# Mutating a nanobody against Thermosulfurimonas dismutans phosphoglucosamine mutase

Target, possibly a single domain of the enzyme: MSVPQVLKNVKVKVKKPLDEIEGLSEKVRSIKEMLGDKGRILVRPSGTEPKYRVMVEGEDRGFIEELAEEVADFIKQRLC

Starting nanobody: QVQLVETGGGLVQAGGSLRLSCAASGRDTNITTMAWFRQAPGTEREFVALIGLRGYTKYADSVKGRFVISRDNDKNMAYLQMNSLKSEDTAIYYCGARSLTNVKPSRGSLFAGYWGQGTQVTVSS

Predicted complex (target, then binder):
């Protein structure tokens, strides 16, 4: 059975390698921990555009939407 | 920084109700998710309920149908209405919050970067 998935495209002013976005790895780790074995999160830069893709997958659509929006806002606060 | 203060705890008979309040104050008001956790003596802190900035709610199975979480974003308040209380609900109840500026838990919790001091709820038979 497939599980719900949420995708967010996050436009930014300045694109950085993921490991240079202050606190992002810790934020992603905290999200992975909340999702447990039944979900996952991926954050990727989008090609050459100043944009990131945030994917959250899990059993509860409302919850993963909240988590995806939290990560999206986290990125915007640092790169916009 | 955010300060969280819980109120509304106390002693109540089984089957009764209590309403807990959590007030968030301070410089950083970029609070996203607020939650309630509880801890009985000799146990680890247990998830009770959470509420997202846009109104999404989630409950632990043990309280589902009995507890209702709500929030007032204008006042930075979260509430936990606890109905049909059981002796098993006896614990210190902690309010927790996540923010856009806090990347690490301040205590051994996986959920929140800010925690209150807790309020005791005791359910007697």
């Amino acid at each position: 059975m497939s599980v719900p998935q949420v995708l967010k495209n996050v436009k930014v002013k300045v694109k950085k390698p993921l490991d240079e976005i202050e606190g992002l790895s810790e934020k992603v780790r905290s999200i992975k921990e909340m999702l447990g074995d039944k979900g996952r999160i991926l954050v990727r830069p989008s090609g050459t555009e100043p944009k990131y893709r945030v994917m959250v997958e899990g059993e509860d659509r409302g919850f993963i939407e909240e988590l995806a929006e939290e990560v999206a806002d986290f990125i915007k606060q640092r790169l916009c | 920084q955010v300060q969280l203060v819980e109120t509304g705890g106390g002693l109540v008979q089984a089957g009764g109700s209590l309403r807990l309040s959590c007030a968030a104050s301070g410089r950083d008001t970029n609070i996203t998710t607020m939650a309630w956790f509880r801890q009985a003596p000799g146990t680890e802190r247990e998830f009770v309920a959470l509420i997202g900035l846009r109104g999404y709610t989630k409950y632990a199975d043990s309280v589902k149908g009995r507890f209702v979480i709500s929030r007032d974003n204008d006042k930075n308040m979260a509430y936990l209405q606890m109905n049909s209380l059981k002796s098993e609900d006896t614990a210190i109840y902690y309010c927790g919050a996540r923010s856009l500026t806090n990347v690490k838990p301040s205590r051994g919790s996986l959920f929140a970067g800010y925690w209150g001091q807790g309020t005791q709820v005791t359910v007697s038979s």

The site is a largely helical surface. Target residues M34, F63 and F74 offer hydrophobic patches, D60, E66, E69, E70 and D73 form an acidic stretch, and K27, S30 and E33 provide further polar contacts. The nanobody starts with CDR2 against the F63 region and CDR3 reaching from M34 to F74. Numbering is sequential along each chain, with no antibody scheme applied. All structures and outcomes here are computed, and none comes from an experiment.

## Design 1: L110R

The result is a predicted gain. In CDR3, leucine only grazes target E33, whereas arginine packs against it. A long, positive side chain plausibly suits this acidic neighbour, although no salt bridge appears. This design becomes the parent, the best so far, on which the next mutations are made.

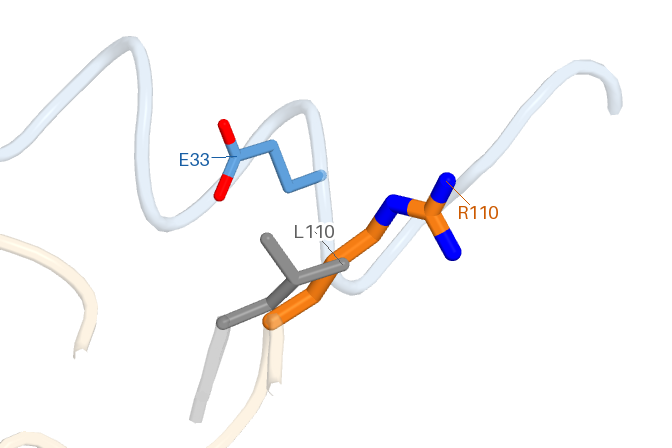
L110R beside target E33, with the old side chain gray, the new one orange and target residues blue. Only one of the repeated predictions is pictured each time, with dashes for its possible hydrogen bonds; the text goes by what most predictions agree on, which may be fewer bonds.

## Design 2: L53D + R110L

This pair is predicted to be deleterious, and the parent stays. Binder L53 in CDR2 hardly contacts target E66, and aspartate puts a like charge near it. R110L undoes the previous mutation, though the leucine now packs against target E33. Repulsion, removal of the arginine or both could be responsible.

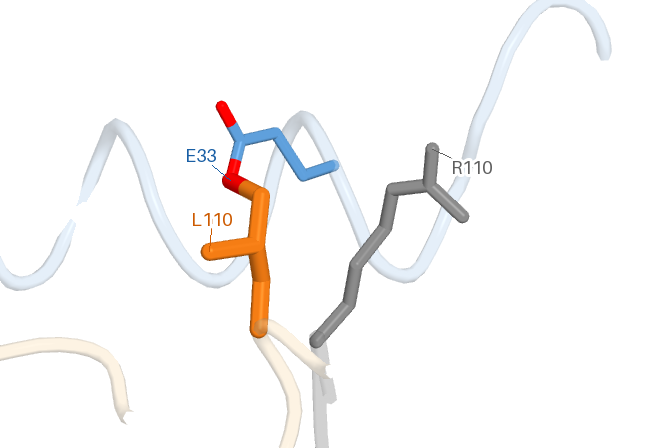
R110L next to target E33.

## Design 3: V103T

A large predicted gain follows. Valine in CDR3 packs against target E26 and F74, while threonine keeps only E26. Elsewhere, binder T32 gains a hydrogen bond to target E70 and binder A112 meets target M34, while binder R110 loses its packing on E33.

Threonine replaces one methyl with a hydroxyl, which may sit more comfortably beside a glutamate, but the local contacts do not explain so large an effect. V103T is carried forward.

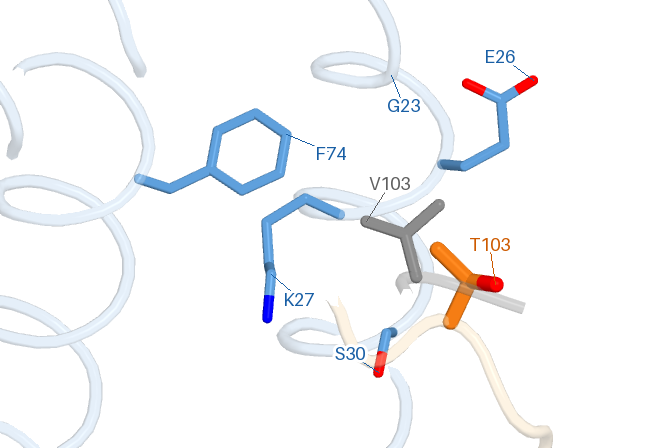
V103T among target G23, E26, K27, S30 and F74.

## Design 4: G52L + L53R + R54K + N102D

Together, these are predicted to be beneficial. In CDR2, L52 packs against target F63 and E66, where glycine made little contact. R53 keeps its backbone hydrogen bond to target E66 and adds a salt bridge to D73. K54 retains the bridge to target E69 but lacks the one R54 made to D73. The backbones of binder residues 54 to 56 now bond to E66 too, though binder T32, L50 and K58 each give up a contact.

In CDR3, D102 makes the same backbone bond to target K27 as asparagine did. A closer fit of CDR2 to the acidic helix is a reasonable explanation, but no mutation is isolated. All four join the parent.

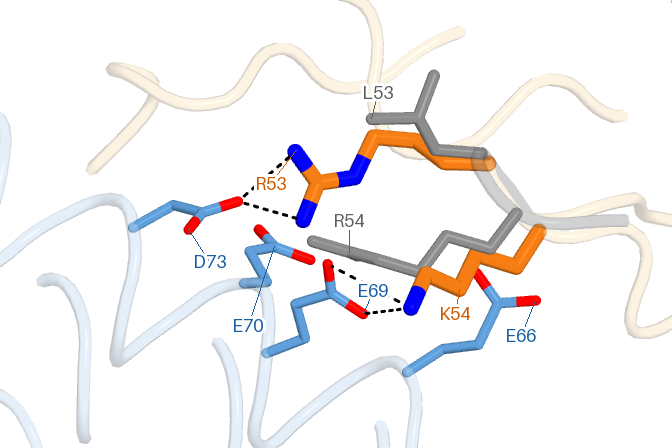
R54K and L53R with target E66, E69, E70 and D73.

## Design 5: T33V

This mutation brings a large predicted loss and is dropped. Both threonine and valine at this CDR1 position merely brush target M34, and binder R98 and R110 even gain contacts. The interface does not account for the result. The hydroxyl may have a structural role within the nanobody.

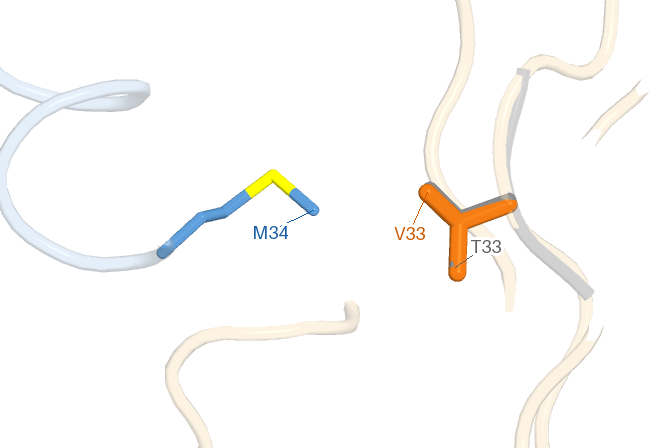
T33V near target M34.

## Design 6: Y56S

Serine is predicted to be deleterious here. Binder Y56 hydrogen-bonds to target D60 and lies across D60, G62, F63 and E66. Serine still touches F63 and E66 and forms new hydrogen bonds to E66 and the G62 backbone, but no longer reaches D60. Those bonds apparently cannot replace the ring's reach and coverage, so the parent keeps Y56.

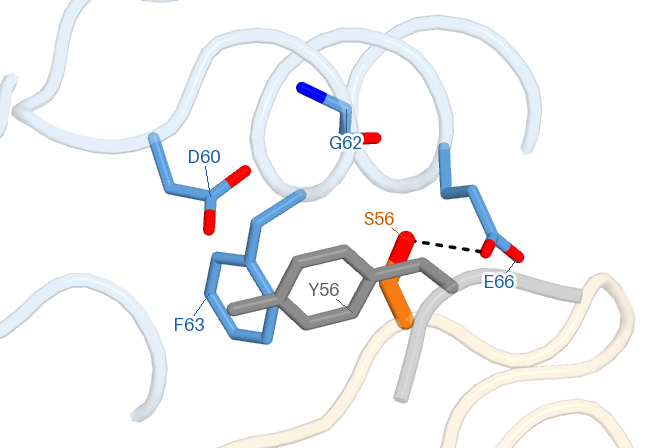
Y56S against target D60, G62, F63 and E66.

## Design 7: T33A + R110N

The predicted loss is large, and neither mutation is kept. Alanine gives up the marginal contact with target M34, and asparagine only skims target E33, which R110 packs against in the current parent. Either could matter, although this design shares with T33V the removal of the hydroxyl at binder position 33.

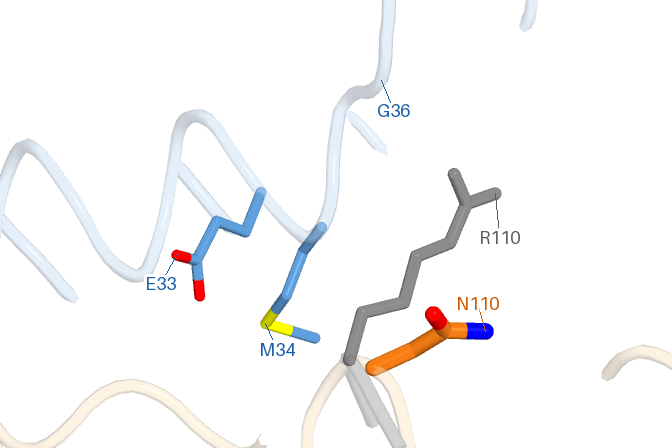
R110N with target E33, M34 and G36.

## Design 8: K54R + L100V

This combination gives a predicted loss. Arginine preserves the salt bridge to target E69, with its packing shifted from E69 to E65. In CDR3, the shorter valine holds target D73 and F74 but misses E70. Binder Y56 also loses its hydrogen bond to target D60 and its packing on G62. The cost could come from either loop, and the parent is unchanged.

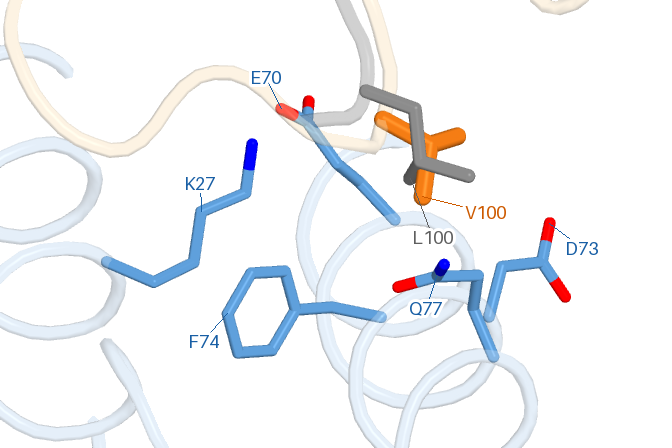
L100V among target K27, E70, D73, F74 and Q77.

## Design 9: T101D

The mutation is predicted to be neutral. Binder T101 lightly touches target F74 and Q77, while aspartate forms a salt bridge with target R78. The cost of taking charged groups out of water may cancel their attraction. The parent retains threonine.

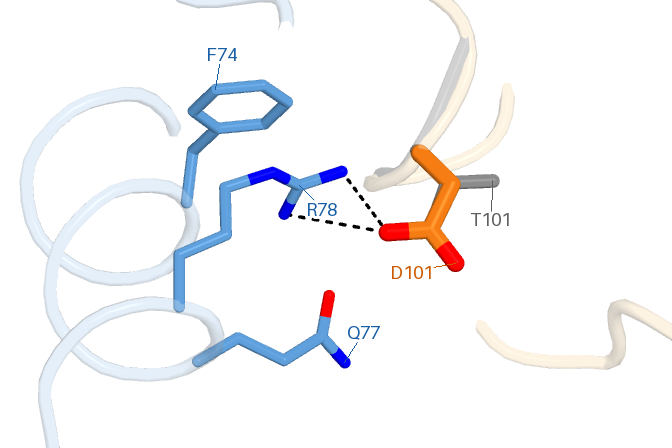
T101D beside target F74, Q77 and R78.

## Design 10: Y56E

Glutamate is predicted to be strongly deleterious and is discarded. It still packs on target G62, F63 and E66, but tyrosine's hydrogen bond to D60 gives way to two nearby negative charges. Repulsion on top of the missing ring would explain a larger predicted loss than with serine.

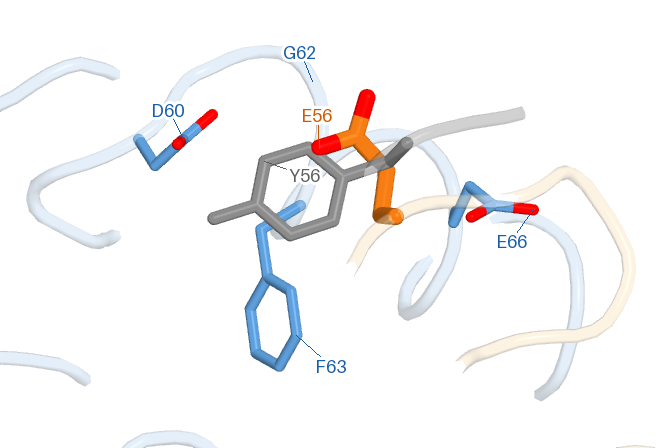
Y56E with target D60, G62, F63 and E66.

## Design 11: P105F + S106D

These mutations yield a predicted gain. Both original CDR3 residues scarcely reach target E33. F105 now packs against target S30 and E33, while D106 has no stable target contact. Binder L100 picks up target Q77, and binder T101 and G108 gain backbone hydrogen bonds to target R78 and E33, respectively. Binder R110 stops packing on E33.

The ring's added surface may help, as may a change in loop shape, but the two mutations cannot be separated. Both enter the parent.

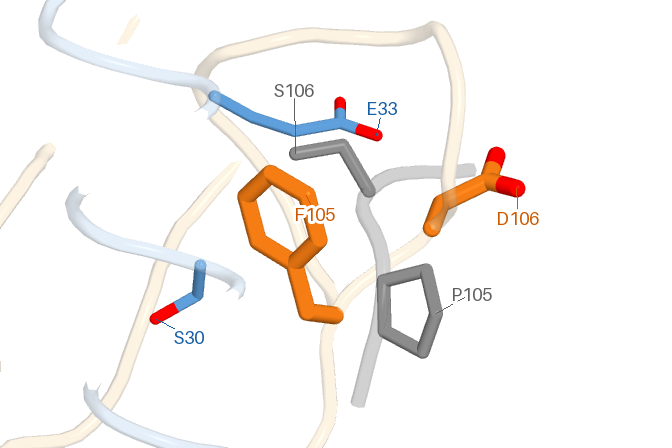
P105F and S106D near target S30 and E33.

## Design 12: Y56S

On the new parent, serine again produces a predicted loss. As before, it trades tyrosine's contacts with target D60 and packing on G62 for hydrogen bonds to E66 and the G62 backbone. Binder K54, L100 and T103 also lose some packing. The same outcome in two backgrounds strengthens the case for Y56, which stays.

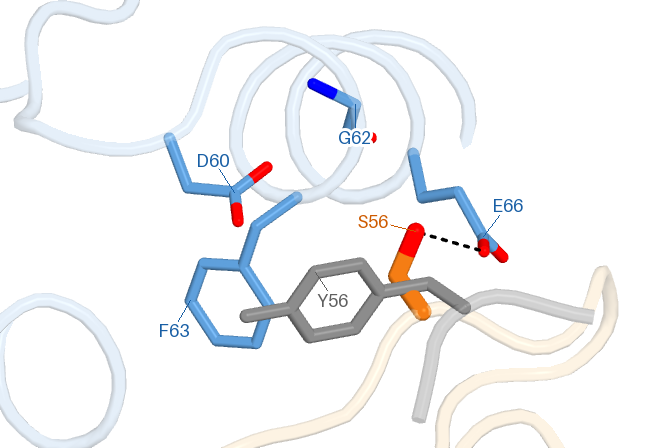
Y56S alongside target D60, G62, F63 and E66.

## Design 13: L52D + Y56A + G108Y + R110N

This set is predicted to be strongly deleterious. The variant cannot be placed reliably on the target, so its contacts are unknown. In the parent, L52 and Y56 cover target F63 and E66, G108 bonds to target E33, and R110 bonds to the backbone of target E33 and M34. Disturbing both regions while adding negative charge near E66 may be too much. None is carried forward.

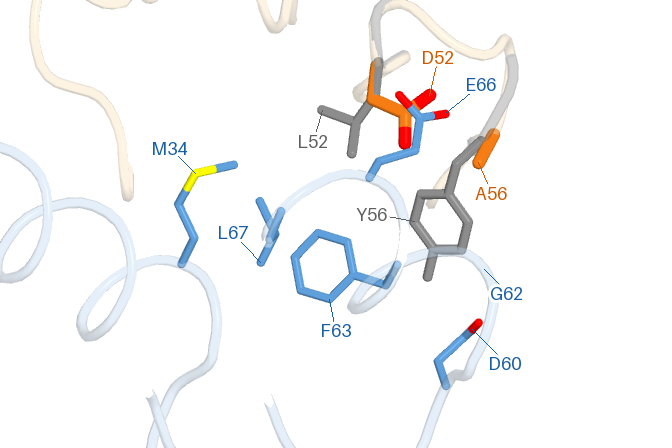
Y56A and L52D, with the variant laid onto the parent's pose, near target M34, D60, G62, F63, E66 and L67.

## Design 14: T32K + R53Y + T101Q + F111I

The outcome is a predicted loss, leaving the parent in place. Binder K32 packs on target E70 as threonine did, without a salt bridge, and Y53 forfeits the bridge to target D73. Q101 exchanges a backbone bond to target R78 for a hydrogen bond to Q77, while I111 keeps target M34 and adds E33.

Binder K54, G55 and Y56 each lose a contact too. A loosened CDR2 is one possible cause, though no single mutation can be blamed.

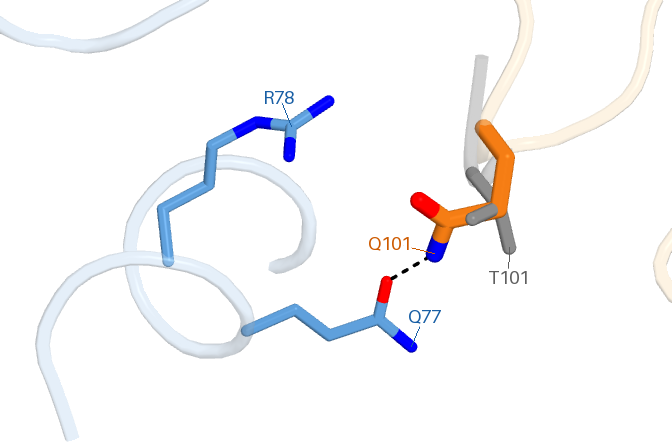
T101Q next to target Q77 and R78.

## Design 15: T33V + T101D

A large predicted loss rules this pair out. Binder V33 now packs on target M34, which threonine only grazed. D101 forms a salt bridge to target K27 in place of the backbone bond to R78, and binder S99, L100 and G108 lose contacts. The single mutations on the earlier parent point to T33V as the likelier cause, although T101 now has a bond to lose.

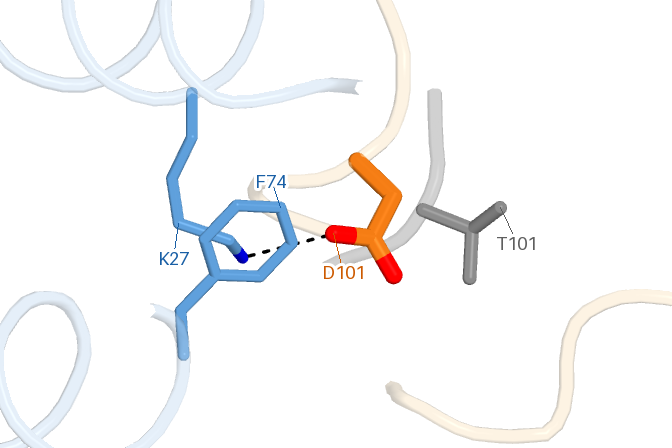
T101D near target K27 and F74, with the parent laid onto the new pose.

## Design 16: T32Y

Tyrosine is predicted to be strongly deleterious and is not adopted. It keeps threonine's packing on target E70 and adds packing and a hydrogen bond to D73. However, binder L100 loses target E70, and binder T101 and G108 lose their backbone bonds to R78 and E33. The bulky CDR1 ring may win its contacts by displacing CDR3.

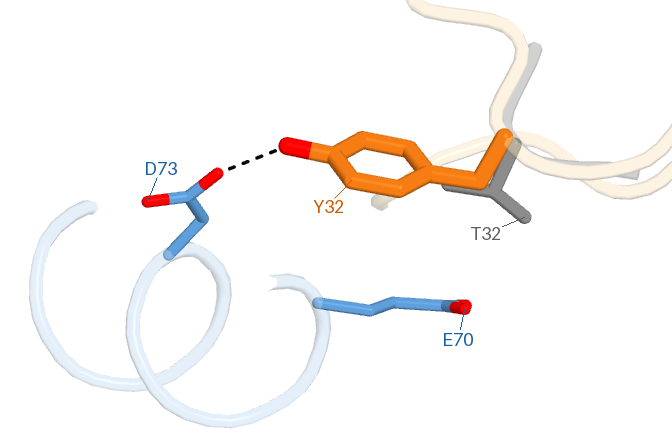
T32Y beside target E70 and D73.

## The final design and what this target wants

The best is design 11, which carries G52L + L53R + R54K + N102D + V103T + P105F + S106D + L110R. It shows a large predicted gain over the start and a confidently modelled interface.

Final nanobody: QVQLVETGGGLVQAGGSLRLSCAASGRDTNITTMAWFRQAPGTEREFVALILRKGYTKYADSVKGRFVISRDNDKNMAYLQMNSLKSEDTAIYYCGARSLTDTKFDRGSRFAGYWGQGTQVTVSS

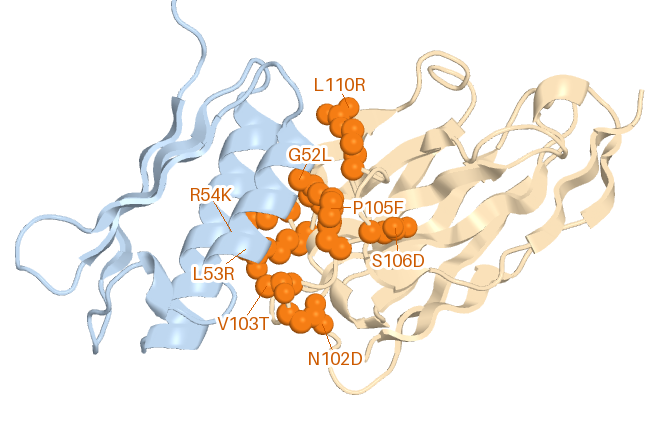
The final complex, with the target pale blue, the binder pale orange and side chains that differ from the start as orange spheres.

In CDR2, the predictions favor hydrophobic cover for target F63 and positive charge along the acidic helix. Binder L52 and Y56 supply the cover, R53 and K54 pair with target D73 and E69, and the loop backbone bonds to target E66. Tyrosine at 56 has the most direct support, since the others arrived together.

In CDR3, they favor a small polar threonine at 103 and, less separably, leucine at 100 over target F74 and an aromatic at 105 against target S30 and E33. Arginine is preferred to leucine at 110. Binder R98 pairs with target E70 and joins F111 on target M34, though neither is tested alone.

The predictions argue against acidic CDR2 residues near target D60 and E66, shrinking binder Y56, replacing binder T33, and a bulky ring at binder position 32. An added salt bridge or hydrogen bond does not ensure a predicted gain, so weigh each new contact against what the rest of the interface gives up.